# Side-chain swaps in a minibinder against a bacterial HEPN domain-containing protein

Target, a bacterial HEPN domain-containing protein: MAQSTLPVIEALRNTAQRLQTQAPYQWGHMGSCNCGHLAQTITRLTKGEIHARAMQRHGDWEQQLTDYCPTSGLPIDQTIDEMLALGFSRQDLTYLERLSDSRITSRLPLERRNALRHNQRDDVVLYLRTWAQILEDELVASIKLPELAQTSAPASASLVNA

Starting minibinder, 87 residues: MSLEEQFRALQRQMRRIVKELIRVRRGNGDLEGAYRRNANRLRRQRRRAEDPRLRAFYRASEAVLRDFFRELEAYKRERDAARGAAQ

Structure prediction before any mutation:
Amino acid sequence: MAQSTLPVIEALRNTAQRLQTQAPYQWGHMGSCNCGHLAQTITRLTKGEIHARAMQRHGDWEQQLTDYCPTSGLPIDQTIDEMLALGFSRQDLTYLERLSDSRITSRLPLERRNALRHNQRDDVVLYLRTWAQILEDELVASIKLPELAQTSAPASASLVNA
Amino acid sequence: MSLEEQFRALQRQMRRIVKELIRVRRGNGDLEGAYRRNANRLRRQRRRAEDPRLRAFYRASEAVLRDFFRELEAYKRERDAARGAAQ
Repeated sequence: MAQSTLPVIEALRNTAQRLQTQAPYQWGHMGSCNCGHLAQTITRLTKGEIHARAMQRHGDWEQQLTDYCPTSGLPIDQTIDEMLALGFSRQDLTYLERLSDSRITSRLPLERRNALRHNQRDDVVLYLRTWAQILEDELVASIKLPELAQTSAPASASLVNA
Repeated sequence: MSLEEQFRALQRQMRRIVKELIRVRRGNGDLEGAYRRNANRLRRQRRRAEDPRLRAFYRASEAVLRDFFRELEAYKRERDAARGAAQ
């Protein structure tokens, strides 16, 4: 699963917000589908620029992610590089196209869990927001708080030397 | 309440505070104000703690919160700088 960091969490939430505010959504378009909107958020490229990059090679997002090569020099692979560098994996992005990561869908209300439609704006928004919340919960849980033994160690050493 | 129970309560409080700061930042709210209110609350609780180990926990927790707040501020500056560069 993607890294539980503020940049990743914000990218997911900003993408969901863009989709809710009537940004063009088209599941067959490389720049305006599920991954395309996330790519717009991360790279700040337009939907048209992302689509043009993808058209220099073949296939939809799933194929492009499968064929990804970090040394190809192709613009679509540079786009994917930026998404991976932010903290996503290729598997995360493949799942995003189909809303199919069970770690995310299992957190949905039962009535929605098996009813998501991968090409529906509102379901993409729900998936993105749920994913962001999972990562935020992980980030909060990962913050290292002091332990009792760690905070008292110097006092114990002092008593021995007195 | 045992020292261990008080320690666990402080850990829960800290996680709630961290979540609050994240939400305030996302909503473009008063992040510094939220930080200061929570830092002051922890300091008052520390002043009331009788066990020296619990007082040390509060001091360490206050430092963790300060560092997290500074990370949130630094991330905002970096994002704003990147947004300006992308004009």

The site combines two helical stretches of the target, Leu6 to Arg13 and Gln133 to Ser142, with a loop running onward from Ile143. The binder faces it with helices 1 and 3. All structures and binding outcomes here are computed, and none has been checked by experiment. Each design is made from, and compared with, the best one so far, called the incumbent.

## 1. R26I

Arg26, in binder helix 1, rests against target Arg13 and hydrogen-bonds to its backbone. Replacing it with isoleucine is predicted to strengthen binding greatly, and this design becomes the incumbent.

Ile26 lies against target Ile9 and Glu10. Trading a close pair of positive charges for nonpolar contact probably outweighs the lost hydrogen bond. Elsewhere, binder Arg25 loses its salt bridge to target Glu10, and binder Arg23 now sits near target Arg13.

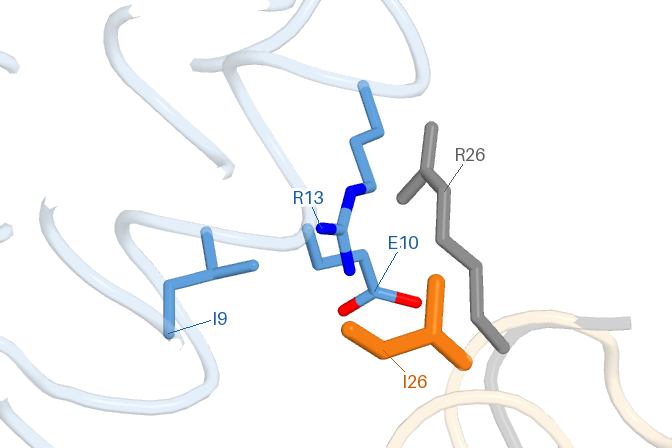
R26I beside target Ile9, Glu10 and Arg13, with the old binder laid onto the new pose (old side chain gray, new one orange, target residues blue). Only one of the repeated predictions is pictured each time, with dashes for its possible hydrogen bonds; the text follows the consensus of the predictions, so the two can differ.

## 2. P52A

Pro52, in binder helix 3, has no lasting contact with the target. With alanine there, predicted binding is essentially unchanged, and the incumbent stays. Ala52 makes no steady contact either, which likely explains the indifference.

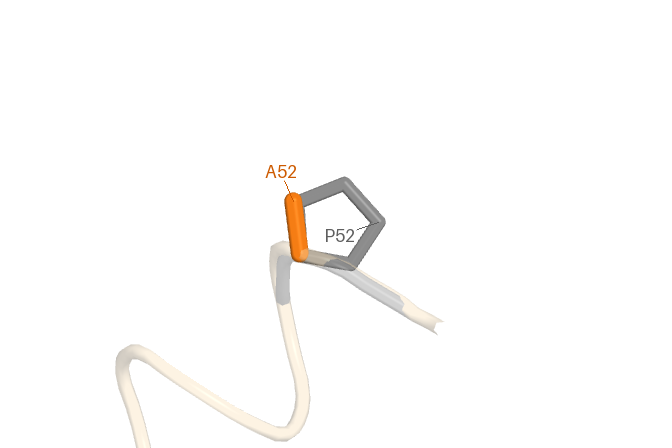
P52A, with the old binder laid onto the new pose and no target residue near enough to draw.

## 3. Q11I and R15F

In binder helix 1, Gln11 grazes target Leu145 and Pro146, while Arg15 lies across target Val140 and Leu145. Together the swaps are predicted to destabilize the complex severely, and neither is kept.

The variant cannot be placed reliably on the target, so its contacts offer no explanation. Making side chains more hydrophobic is apparently not enough, even opposite a nonpolar patch.

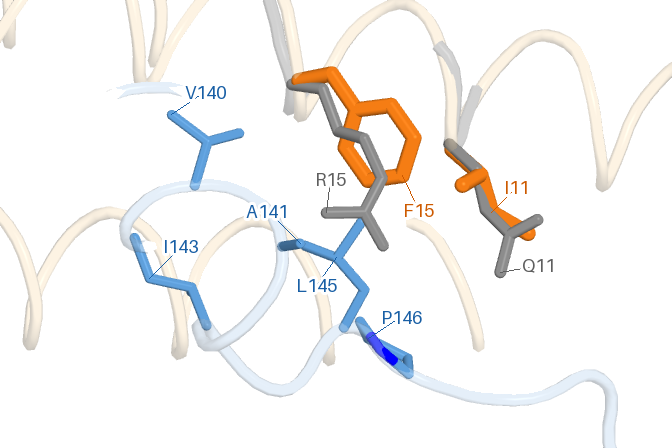
Q11I and R15F laid onto the incumbent's pose, near target Val140, Ala141, Ile143, Leu145 and Pro146.

## 4. K19N and R83H

Lys19 in binder helix 1 forms a salt bridge with target Asp137, and Arg83 in helix 3 touches the like-charged target Arg44. This pair of swaps is predicted to weaken binding and is dropped.

Asn19 contacts target Val140, while His83 stays against target Arg44. Losing the salt bridge may cost more than easing the repulsion returns, although the two effects are not separated.

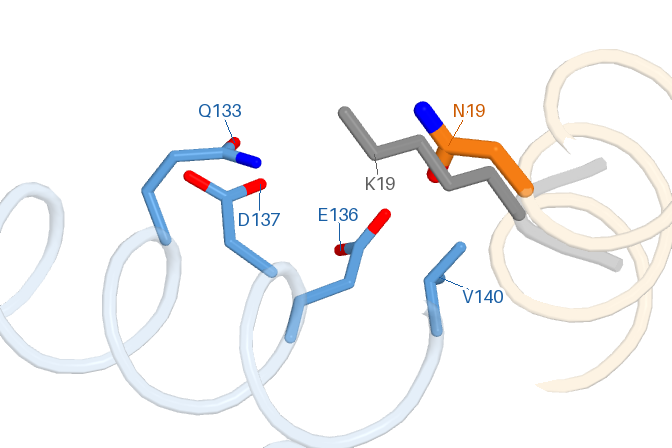
K19N with target Gln133, Glu136, Asp137 and Val140.

## 5. R53M

Arg53, in binder helix 3, only brushes target Thr151 and Ser152. Methionine here is predicted to destabilize the complex, so the arginine remains.

Met53 has no steady partner. Farther off, target Leu6 loses binder Ile22 and Leu72 but gains Ile26, and binder Phe68 and Glu71 reach target Leu159. These mixed changes do not clearly explain the result.

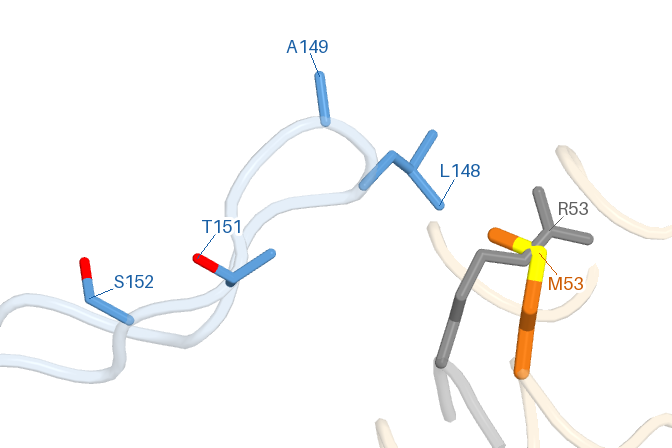
R53M with target Leu148, Ala149, Thr151 and Ser152.

## 6. P52E

Binder Pro52, which lacks a steady target contact, is now swapped for glutamate. The change is predicted to leave binding about where it was, and the incumbent holds. Glu52 also finds no partner, suggesting that this position lies outside the working interface.

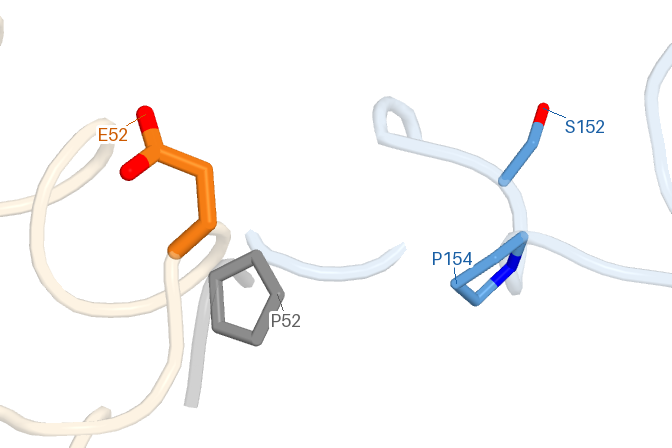
P52E with target Ser152 and Pro154.

## 7. I22L and L72A

Ile22 in binder helix 1 touches target Leu6, Glu136 and Leu139, and Leu72 in helix 3 meets the same Leu6. The two swaps are predicted to weaken binding sharply and are discarded.

Leu22 keeps target Glu136 and Leu139 but misses Leu6, and Ala72 makes no steady contact. Binder Lys19 also loses its salt bridge, while binder Arg25 gains contacts with target Leu6 and Glu10. Poorer hydrophobic enclosure of Leu6 is a plausible cause, though neither swap can be blamed alone.

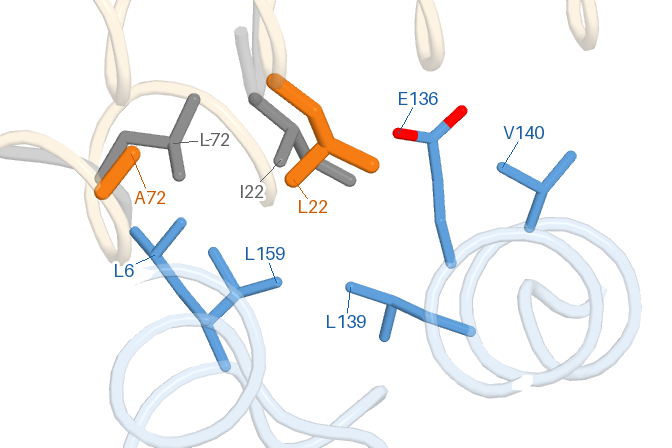
I22L and L72A with target Leu6, Glu136, Leu139, Val140 and Leu159.

## 8. R15I and F57Y

Binder Arg15 contacts target Val140 and Leu145, and Phe57, in binder helix 3, sits on target Pro146. The predicted stability of the complex hardly moves with these swaps, and they are not carried forward.

Ile15 retains only Val140. Tyr57 touches target Pro146 and Leu148 and hydrogen-bonds to the Pro146 backbone, while binder Arg83 gains a salt bridge to target Glu10. Gains and losses across the interface may cancel.

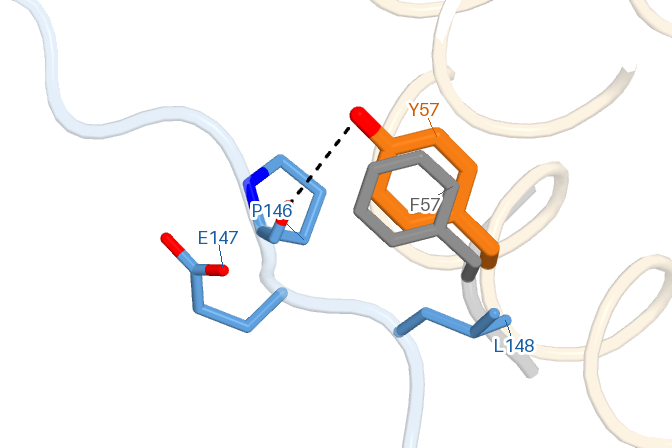
F57Y with target Pro146, Glu147 and Leu148.

## 9. I26N

Binder Ile26, which lies against target Ile9 and Glu10, becomes asparagine. The swap is predicted to destabilize the complex greatly, and isoleucine stays.

Asn26 makes only glancing contact with target Ile9, Glu10 and Arg13. Since asparagine is also uncharged, the advantage of isoleucine over arginine probably involves nonpolar packing and not just the removal of a charge.

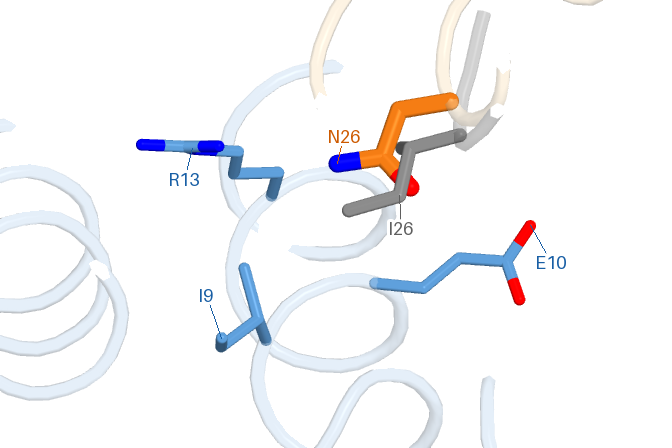
I26N with target Ile9, Glu10 and Arg13.

## 10. Y75F

Tyr75, in binder helix 3, covers target Leu6, Pro7 and Glu10 and hydrogen-bonds to that glutamate. Removing its hydroxyl is predicted to weaken binding, so the incumbent stands.

Phe75 touches the same residues but cannot form the hydrogen bond. With the other contacts unchanged, that bond is the likely source of the difference.

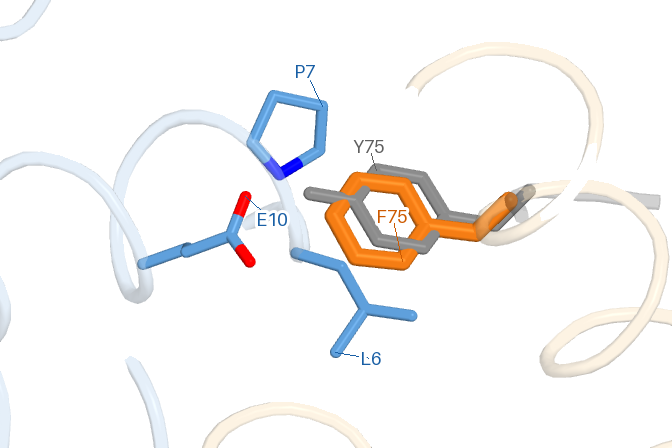
Y75F with target Leu6, Pro7 and Glu10.

## 11. F57L and Y75I

Two aromatic residues in binder helix 3 become aliphatic: Phe57, on target Pro146, and Tyr75, on target Leu6, Pro7 and Glu10. The combination is predicted to destabilize the complex and is set aside.

Leu57 reaches target Pro146 and Leu148, whereas Ile75 keeps only target Leu6. The loss of the Glu10 hydrogen bond echoes design 10 and makes position 75 the likelier cause, although this design does not isolate it.

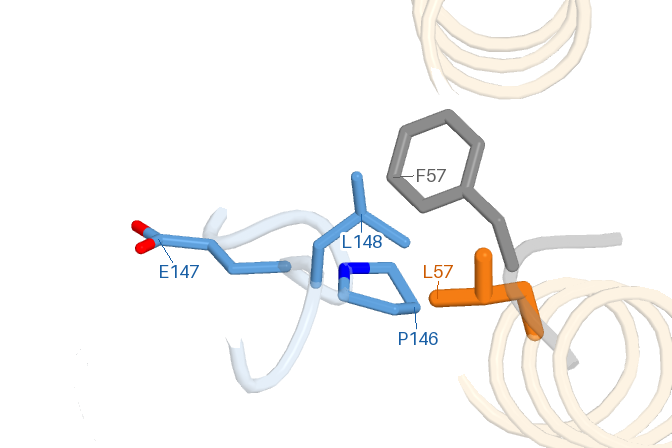
F57L with target Pro146, Glu147 and Leu148.

## 12. R15M and A60E

Binder Arg15 lies along target Val140 and Leu145, and Ala60, in binder helix 3, touches target Pro146. Swapping both is predicted to weaken binding, and the incumbent is retained.

Met15 and Glu60 keep those partners, but binder Val64 loses its contact with target Pro146. A larger, charged side chain may suit the nonpolar proline ring poorly, though the loss of arginine could also contribute.

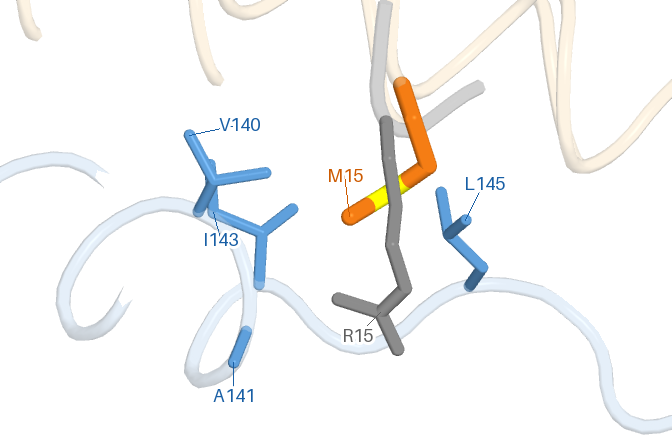
R15M with target Val140, Ala141, Ile143 and Leu145.

## 13. F57Y

Binder Phe57, resting on target Pro146, becomes tyrosine with no accompanying swap. This is predicted to weaken binding severely, and it is not kept.

Tyr57 hydrogen-bonds to the backbone of target Pro146 and touches Pro146 and Thr151, and the binder shifts on the target. Accommodating the hydroxyl may displace the interface. Yet the same swap is tolerated alongside R15I in design 8, so any such penalty seems to depend on context, for reasons the contacts leave unclear.

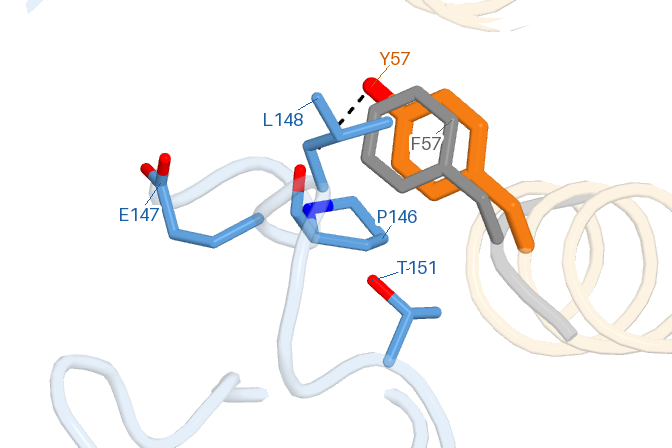
F57Y with target Pro146, Glu147, Leu148 and Thr151.

## 14. F57L and F68V

In binder helix 3, Phe57 contacts target Pro146 and Phe68 contacts target Ile143. Replacing both rings is predicted to stabilize the complex, and this design becomes the incumbent.

Leu57 spans target Pro146 and Leu148, while Val68 just skims target Leu159. Binder Leu72 also meets Leu159, and binder Glu71 and Arg15 gain hydrogen bonds to the backbone of target Leu159 and Ala141, respectively. Smaller side chains may let the target loop settle closer. The credit belongs to the pair, as neither swap is tested alone.

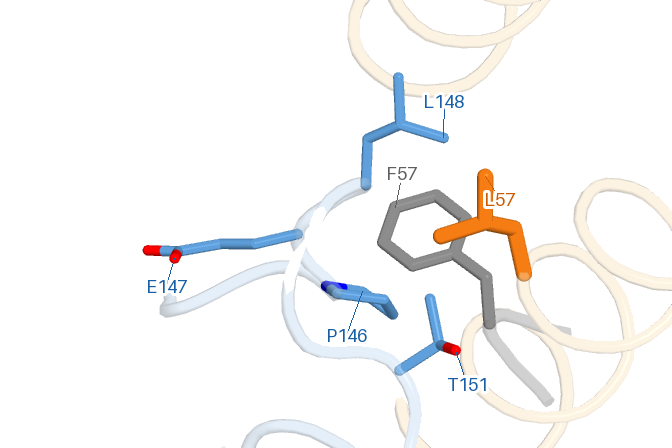
F57L with target Pro146, Glu147, Leu148 and Thr151.

## 15. V64L and E71I

Also in binder helix 3, Val64 touches target Pro146, while Glu71 touches target Ser158 and hydrogen-bonds to the Leu159 backbone. These swaps are predicted neither to strengthen nor to weaken binding appreciably, so the incumbent stays.

Leu64 reaches target Ile143 and Leu145, and Ile71 has no steady contact. Binder Arg15 loses its hydrogen bonds to the target backbone, and binder Leu72 leaves target Leu159. The new nonpolar contacts may roughly offset these losses.

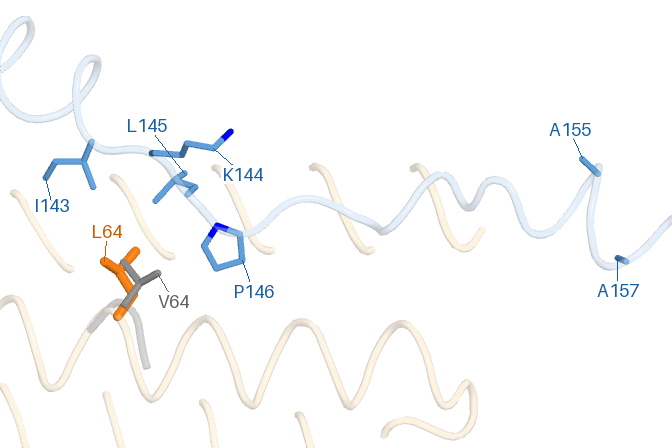
V64L with target Ile143, Lys144, Leu145, Pro146, Ala155 and Ala157.

## What the target wants from a binder

The best design overall is design 14, which carries R26I, F57L and F68V and is predicted to bind far more strongly than the start.

Its sequence: MSLEEQFRALQRQMRRIVKELIRVRIGNGDLEGAYRRNANRLRRQRRRAEDPRLRALYRASEAVLRDVFRELEAYKRERDAARGAAQ

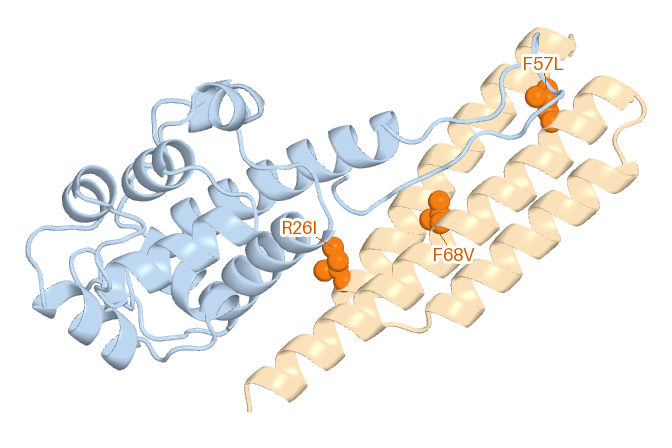
The final complex, with the target pale blue, the binder pale orange and the side chains from R26I, F57L and F68V as orange spheres.

Around target Leu6 to Arg13, the predictions favor nonpolar packing together with a hydrogen bond to Glu10. The clearest evidence is for isoleucine at binder position 26, over arginine or asparagine, and for tyrosine at 75. Paired swaps also support keeping binder Ile22 and Leu72 against target Leu6, and binder Lys19 opposite target Asp137.

Along the target loop, the predictions favor modest aliphatic side chains on the binder: Leu57 together with Val68, and probably a small residue at 60. No design replacing binder Arg15 improves predicted binding, and binder Arg53 is preferred to methionine for unclear reasons. Position 52 tolerates both alanine and glutamate.

The predictions disfavor the binder pairs Q11I with R15F and R15M with A60E, as well as F57Y alone. A swap that adds a hydrogen bond or a hydrophobic group is best avoided if it unsettles the modelled fit of the rest of the interface.